# A helical minibinder against a haloarchaeal DUF7344 protein

The target was the DUF7344 domain-containing protein from Haladaptatus sp. W1, or possibly one domain of it.

Target sequence: MTGRQTRESTIELAGRRDTTLSATMLFDVLASPHRRFILTHMSPENEITVDELARRLVIWETDRMVTDTVDENSHRIRTKLVHVHLPKLADKGLIDYDREQGTVVLRETEALDAIEQFLELTDHL

Starting minibinder, 84 residues: PSLRELIRRAEEAISEAERAPPSEARRKARIASKAWLEAAESLKDKMKAVEESGGDPEERRELEVQLEEIIRLLARVRRILASL

The predicted pose of the binder on its target:
Amino acid sequence: MTGRQTRESTIELAGRRDTTLSATMLFDVLASPHRRFILTHMSPENEITVDELARRLVIWETDRMVTDTVDENSHRIRTKLVHVHLPKLADKGLIDYDREQGTVVLRETEALDAIEQFLELTDHL
Amino acid sequence: PSLRELIRRAEEAISEAERAPPSEARRKARIASKAWLEAAESLKDKMKAVEESGGDPEERRELEVQLEEIIRLLARVRRILASL
Repeated sequence: MTGRQTRESTIELAGRRDTTLSATMLFDVLASPHRRFILTHMSPENEITVDELARRLVIWETDRMVTDTVDENSHRIRTKLVHVHLPKLADKGLIDYDREQGTVVLRETEALDAIEQFLELTDHL
Repeated sequence: PSLRELIRRAEEAISEAERAPPSEARRKARIASKAWLEAAESLKDKMKAVEESGGDPEERRELEVQLEEIIRLLARVRRILASL
């Protein structure tokens, strides 16, 4: 779990102060529980494979760890990671996604800090 | 209640907490935080629905405006909580 808690991480959308923290970027992060998980449950600057990330998402999403169900859901989630979630996060500069290696690195940025602060309040209140 | 109504209720609760005397400050802050959370959760649900339906641009634009409003309210809630 990465920390947050800086005054610069408070998000304000009036004017142009933080276009990388715009409502558009926040919408793209907040609209998917999977994208929220990726940004809050990876260690910044550490590499993970898409396959391992998919497995972690399945485990996080359900308390049911039945073998066949987990495997089936991992394949489904991996497909969405490759085609939807990872490209969206990479386009926003929040991750580096290496398609050939099948690896993902979460980048530590001011935008990530602000997003984590917002998510912590909404998810833990 | 609609998302617009939840946002209005949160705005009202936050305004009340901002004007509360010290003897009411913690109670009003809790009411404001809860009202804000209800609006934020409704917004999350609606954003997810738009994402799953292919992202109708007009509906998305409206939700982005409401997200901006909810974020402004969050800043006020955080100031209220910090003053306790």

The site was largely helical and joined two stretches of the target. One offered nonpolar A23, L26, F27, L30 and A31 alongside polar T24, D28 and R35. The other, near the C-terminus, included F118, L121 and T122. The binder engaged both with its second and third helices.

Every structure and outcome here was computed, so the verdicts reflect predicted interfaces and not measured affinities. Each mutation was made in, and compared with, the working design, meaning the best design up to that point.

## 1. L37Q

L37Q, in binder helix 2, gave a predicted gain and was carried forward. Leucine had rested against target T122 and L125, whereas glutamine only grazed T122. A neutral polar side chain may suit this edge of the site, although the reduced contact does not itself explain the gain.

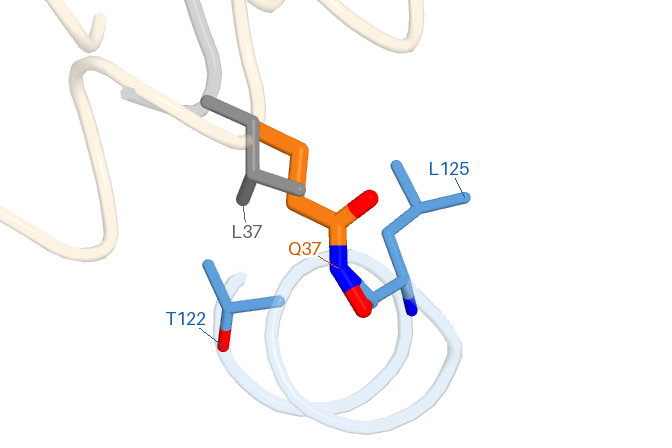
L37Q beside target T122 and L125, with the old side chain in gray, the new one in orange and target residues in blue. These views use one predicted model apiece and draw its polar contacts as dashes; the text goes by what most predictions agree on, which may be fewer bonds.

## 2. R60Q

R60Q, in helix 3, scored far below the working design. Arginine had formed a salt bridge with target D28, hydrogen-bonded to the T24 backbone and lain against F27. The variant could not be placed reliably, plausibly because glutamine lacks both the charge and the reach for those interactions.

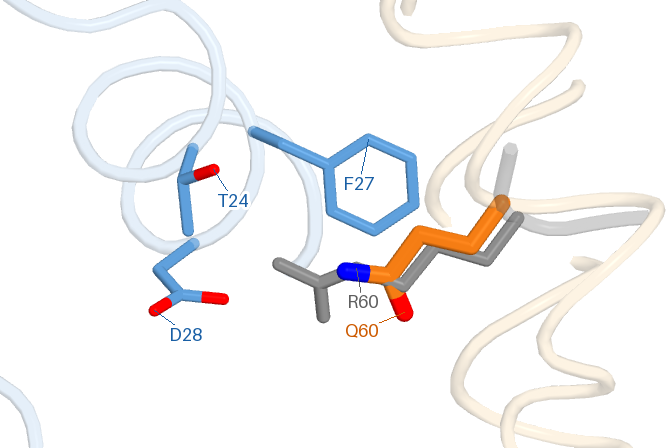
R60Q with target T24, F27 and D28.

## 3. R60W

At the same position, R60W produced a large predicted loss. No dependable binding geometry emerged. Tryptophan offers ample surface for target F27 but no charge to pair with D28, suggesting that bulk could not replace arginine's polar interactions.

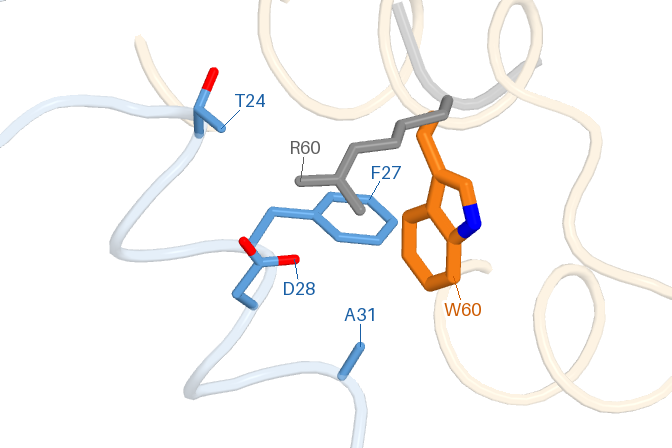
R60W overlaid on the earlier design's pose, with target T24, F27, D28 and A31.

## 4. E64R

E64R, a turn further along helix 3, was predicted to bind much more weakly. Glutamate had hydrogen-bonded to target T24 and contacted F27; with arginine, the binder's placement became uncertain. Losing a hydrogen-bond acceptor and adding a positive charge near binder R60 may both have contributed.

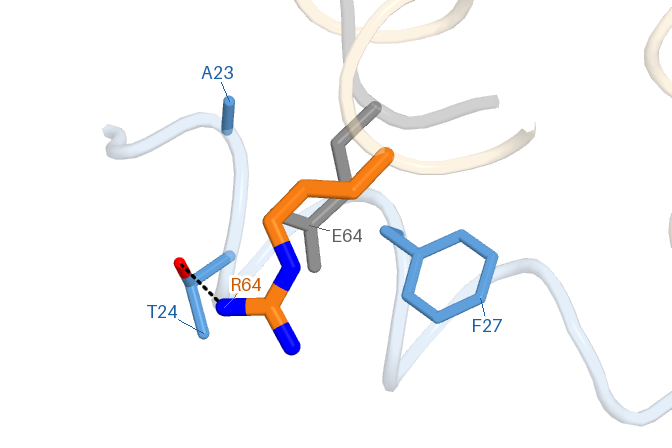
E64R near target A23, T24 and F27.

## 5. M47D

The predicted effect of M47D, in helix 2, was strongly negative. Methionine had covered target F27, L30 and A31, and the variant yielded no convincing complex. Aspartate is short and costly to strip of water, probably a poor match for this nonpolar patch.

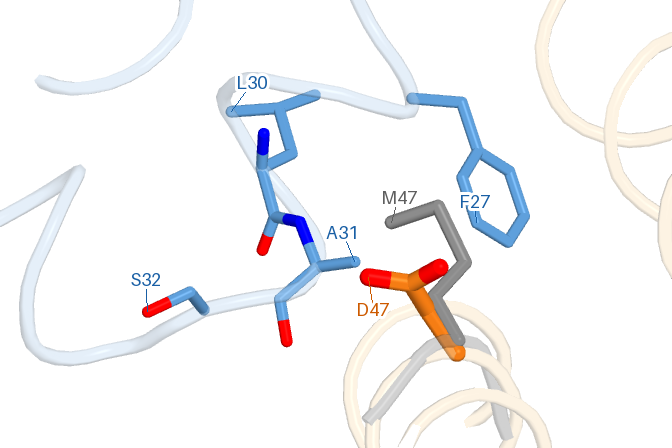
M47D superimposed on the earlier design's pose, with target F27, L30, A31 and S32.

## 6. S33A

S33A, in helix 2, outperformed the working design in silico and was retained alongside L37Q. Neither serine nor alanine touched the target consistently, so contacts did not explain the result. Alanine's greater preference for helices may have helped indirectly.

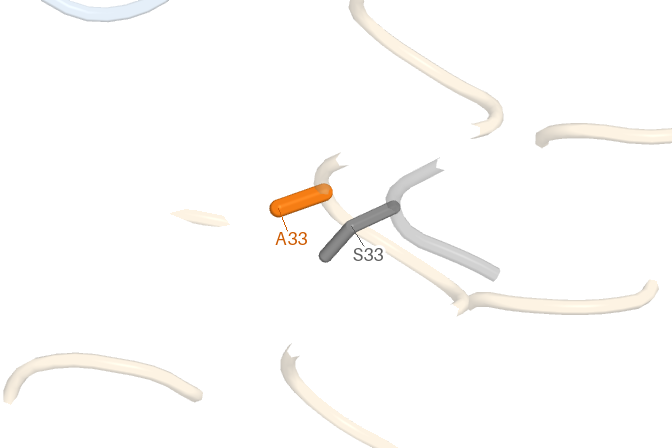
S33A, with no target residue close enough to draw.

## 7. L81M

A large predicted loss followed L81M, near the end of helix 3. Leucine had only brushed target L121, and methionine kept no regular contact. Elsewhere, binder W36 gained contact with target L125, but binder Q37 and K44 lost their respective hydrogen bonds to the L121 backbone and T122, and K44 left target R36. The damage may therefore have been indirect.

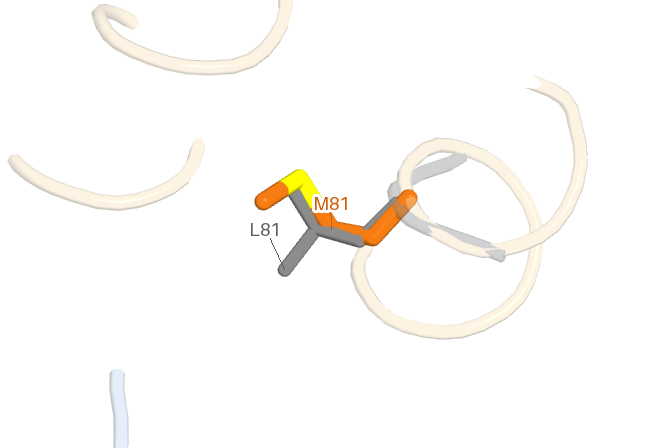
L81M, with the old binder overlaid on the new pose and no target residue near enough to show.

## 8. R78Q

R78Q, in helix 3, underperformed in silico. Arginine had lain against target Q117 and formed a salt bridge with E120, while glutamine merely skimmed A14 and Q117. The missing charge pair is a likely cause, though contacts also changed around target T122, L26 and F27.

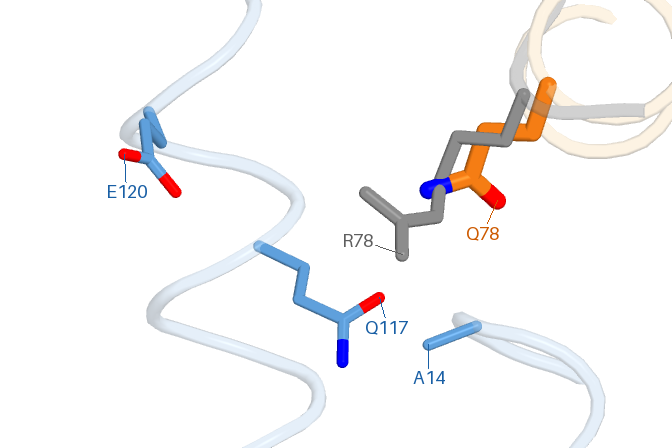
R78Q with target A14, Q117 and E120.

## 9. L63Q

With L63Q, in helix 3, predicted binding was much weaker. Leucine had pressed against target F27; glutamine held no lasting contact, and the binder adopted a different pose. The aromatic ring appeared to need a nonpolar partner here.

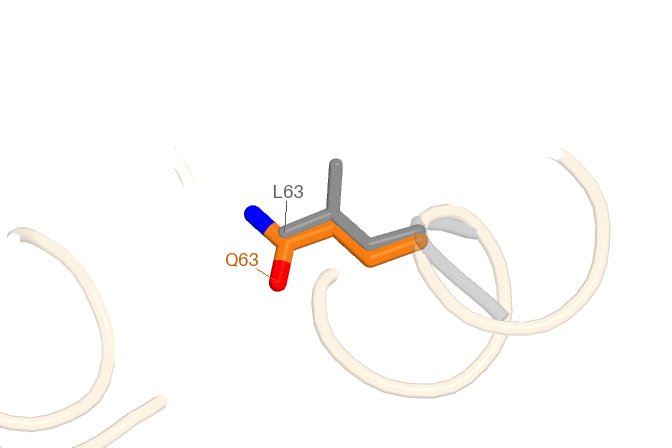
L63Q, with the old binder superimposed on the new pose and no target residue within drawing range.

## 10. R72Y

R72Y, also in helix 3, scored below the working design. Neither side chain engaged the target persistently, and the contacts left the decline unexplained.

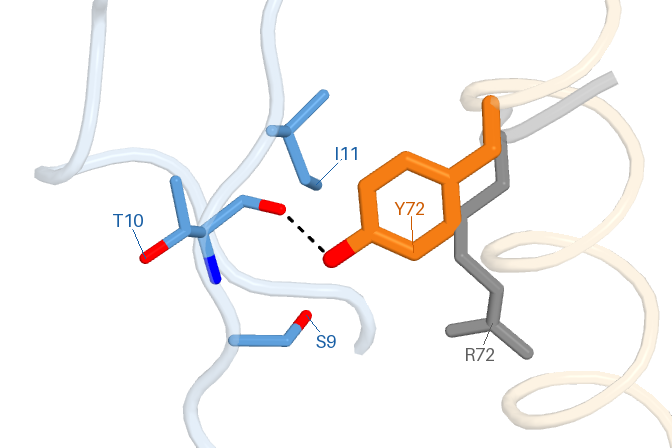
R72Y with target S9, T10 and I11.

## 11. E64H

E64H had a strongly negative predicted effect. Histidine still touched target A23 and F27 but lost glutamate's hydrogen bond to T24. The pose shifted and, among other changes, binder M47 parted from target A31. As with E64R, this suggested a specific role for the carboxylate.

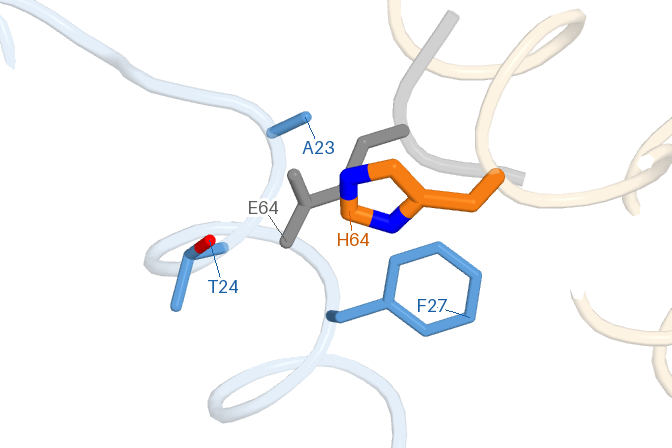
E64H beside target A23, T24 and F27.

## 12. Q37K

Q37K fell far below the working design in silico. Glutamine had by now acquired a hydrogen bond to the backbone of target L121; lysine instead contacted L125 and bonded to its backbone. Binder K44, L67 and I71 lost contact with target T122, A23 and L26, respectively. Since glutamine outscored both leucine and lysine, its neutral amide seemed to matter more than polarity alone.

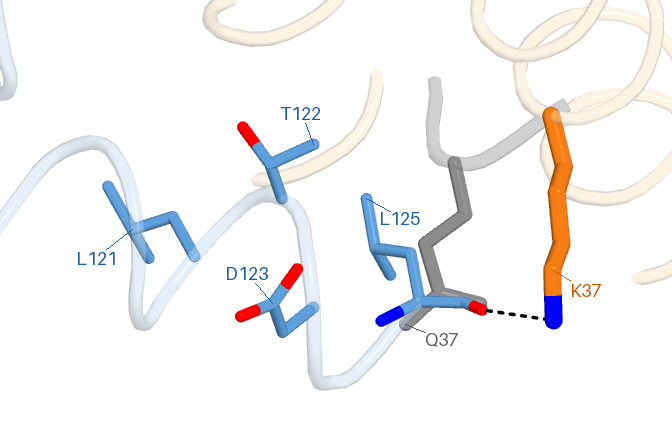
Q37K with target L121, T122, D123 and L125.

## 13. L67M

L67M, in helix 3, brought a large predicted loss. Leucine had nestled among target A23, L26 and F27, and the variant could not be positioned with confidence. Both residues are hydrophobic, so leucine's branched shape probably fitted better than the more flexible methionine.

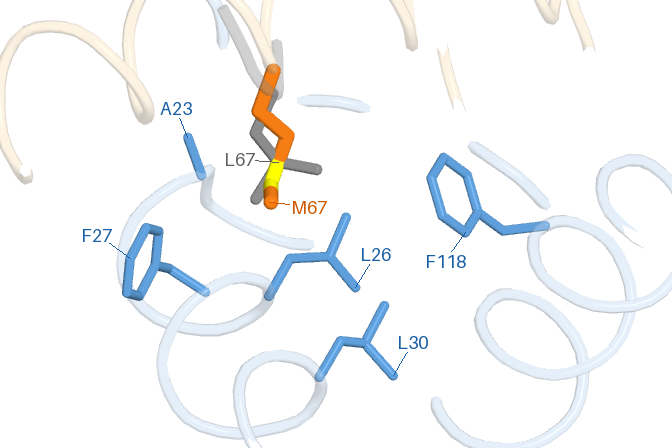
L67M among target A23, L26, F27, L30 and F118.

## 14. R76H

R76H, in helix 3, was predicted to bind far more weakly. Neither residue made sustained contact with the target, yet binder K44 lost packing against target R36 and T122, and binder R60 lost its hydrogen bond to the T24 backbone. How the mutation led to these changes was unclear.

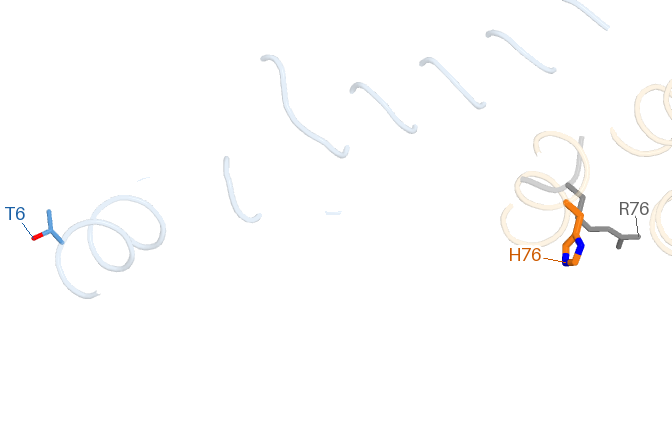
R76H with target T6.

## 15. R60Q

R60Q, this time in a design carrying S33A, again underperformed heavily in silico. Glutamine maintained none of arginine's interactions with target T24, F27 and D28. The pose shifted, with binder I71 gaining contact with target L21 and A23 while binder K44 lost its hydrogen bond to T122. This supported an anchoring role for arginine.

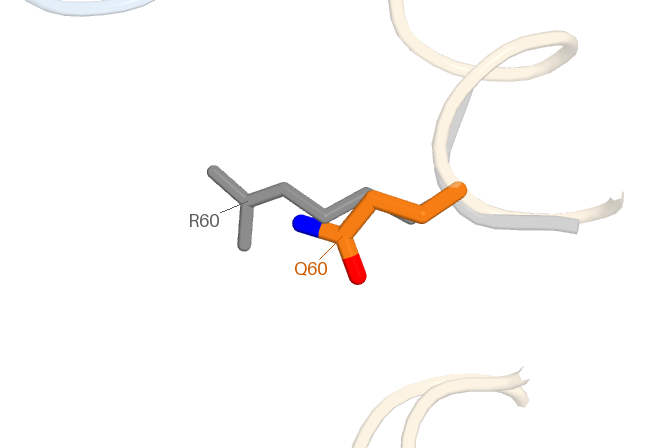
R60Q, with the old binder placed on the new pose and no target residue close enough to appear.

## 16. E64P

For E64P, the predicted loss was large. Glutamate had contacted target A23, T24 and F27, and no reliable binding mode was found with proline. Proline cannot supply the side-chain hydrogen bond to T24 and may also have distorted helix 3.

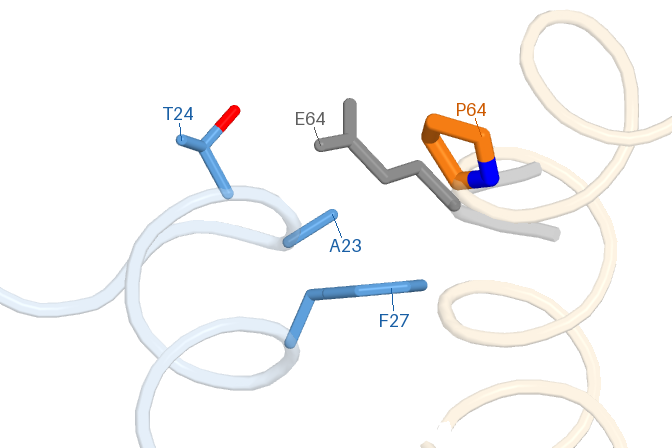
E64P overlaid on the earlier design's pose, with target A23, T24 and F27.

## 17. I71F

I71F, in helix 3, was predicted to bind more tightly and was kept. Phenylalanine preserved isoleucine's contacts with target L26 and F118 and also reached I11 and L30, probably filling the hydrophobic space more completely. In helix 2, binder Q37 and E41 gained contact with target D123, and E41 hydrogen-bonded to the H124 backbone.

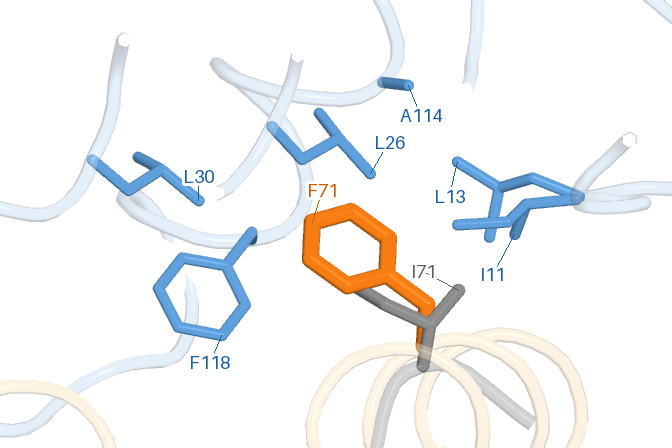
I71F among target I11, L13, L26, L30, A114 and F118.

## The final design

The best design overall carried S33A/L37Q/I71F. It scored far above the start, and its interface was predicted with confidence.

Final sequence: PSLRELIRRAEEAISEAERAPPSEARRKARIAAKAWQEAAESLKDKMKAVEESGGDPEERRELEVQLEEIFRLLARVRRILASL

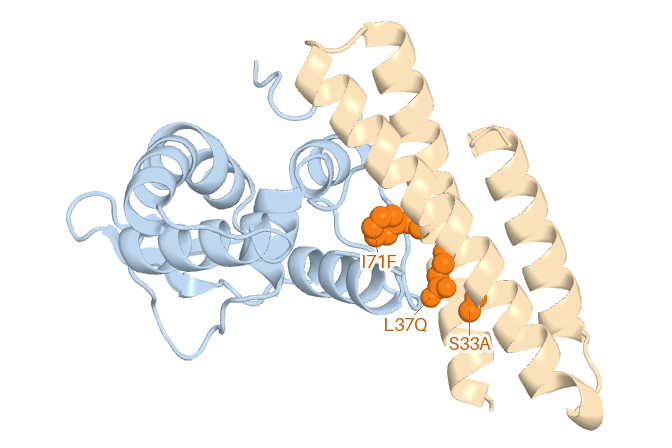
The whole final complex, with the target in pale blue, the binder in pale orange and side chains that differ from the start as orange spheres.

## What this target wants from a binder

The predictions favored a closely fitted hydrophobic core: binder M47, L63 and L67 around target F27, and an aromatic F71 against target I11, L26, L30 and F118. Binder W36 and L74 extended this surface to target L121, and binder E51 paired with target R35 and K88, although those three binder positions were never varied.

Around the core, the predictions favored specific polar groups: arginine at binder position 60 for target D28 and the T24 backbone, glutamate at 64 for T24, glutamine at 37 near L121, and arginine at 78 near Q117 and E120. Away from the interface, alanine was preferred to serine at 33.

The predictions argued against polar or charged residues in the core, the tested replacements for binder R60 and E64, and lysine at 37. Even leucine-to-methionine mutations at 67 and 81 were disfavored, as were R72Y and R76H, so neither similar chemistry nor a lack of direct contact made a mutation safe.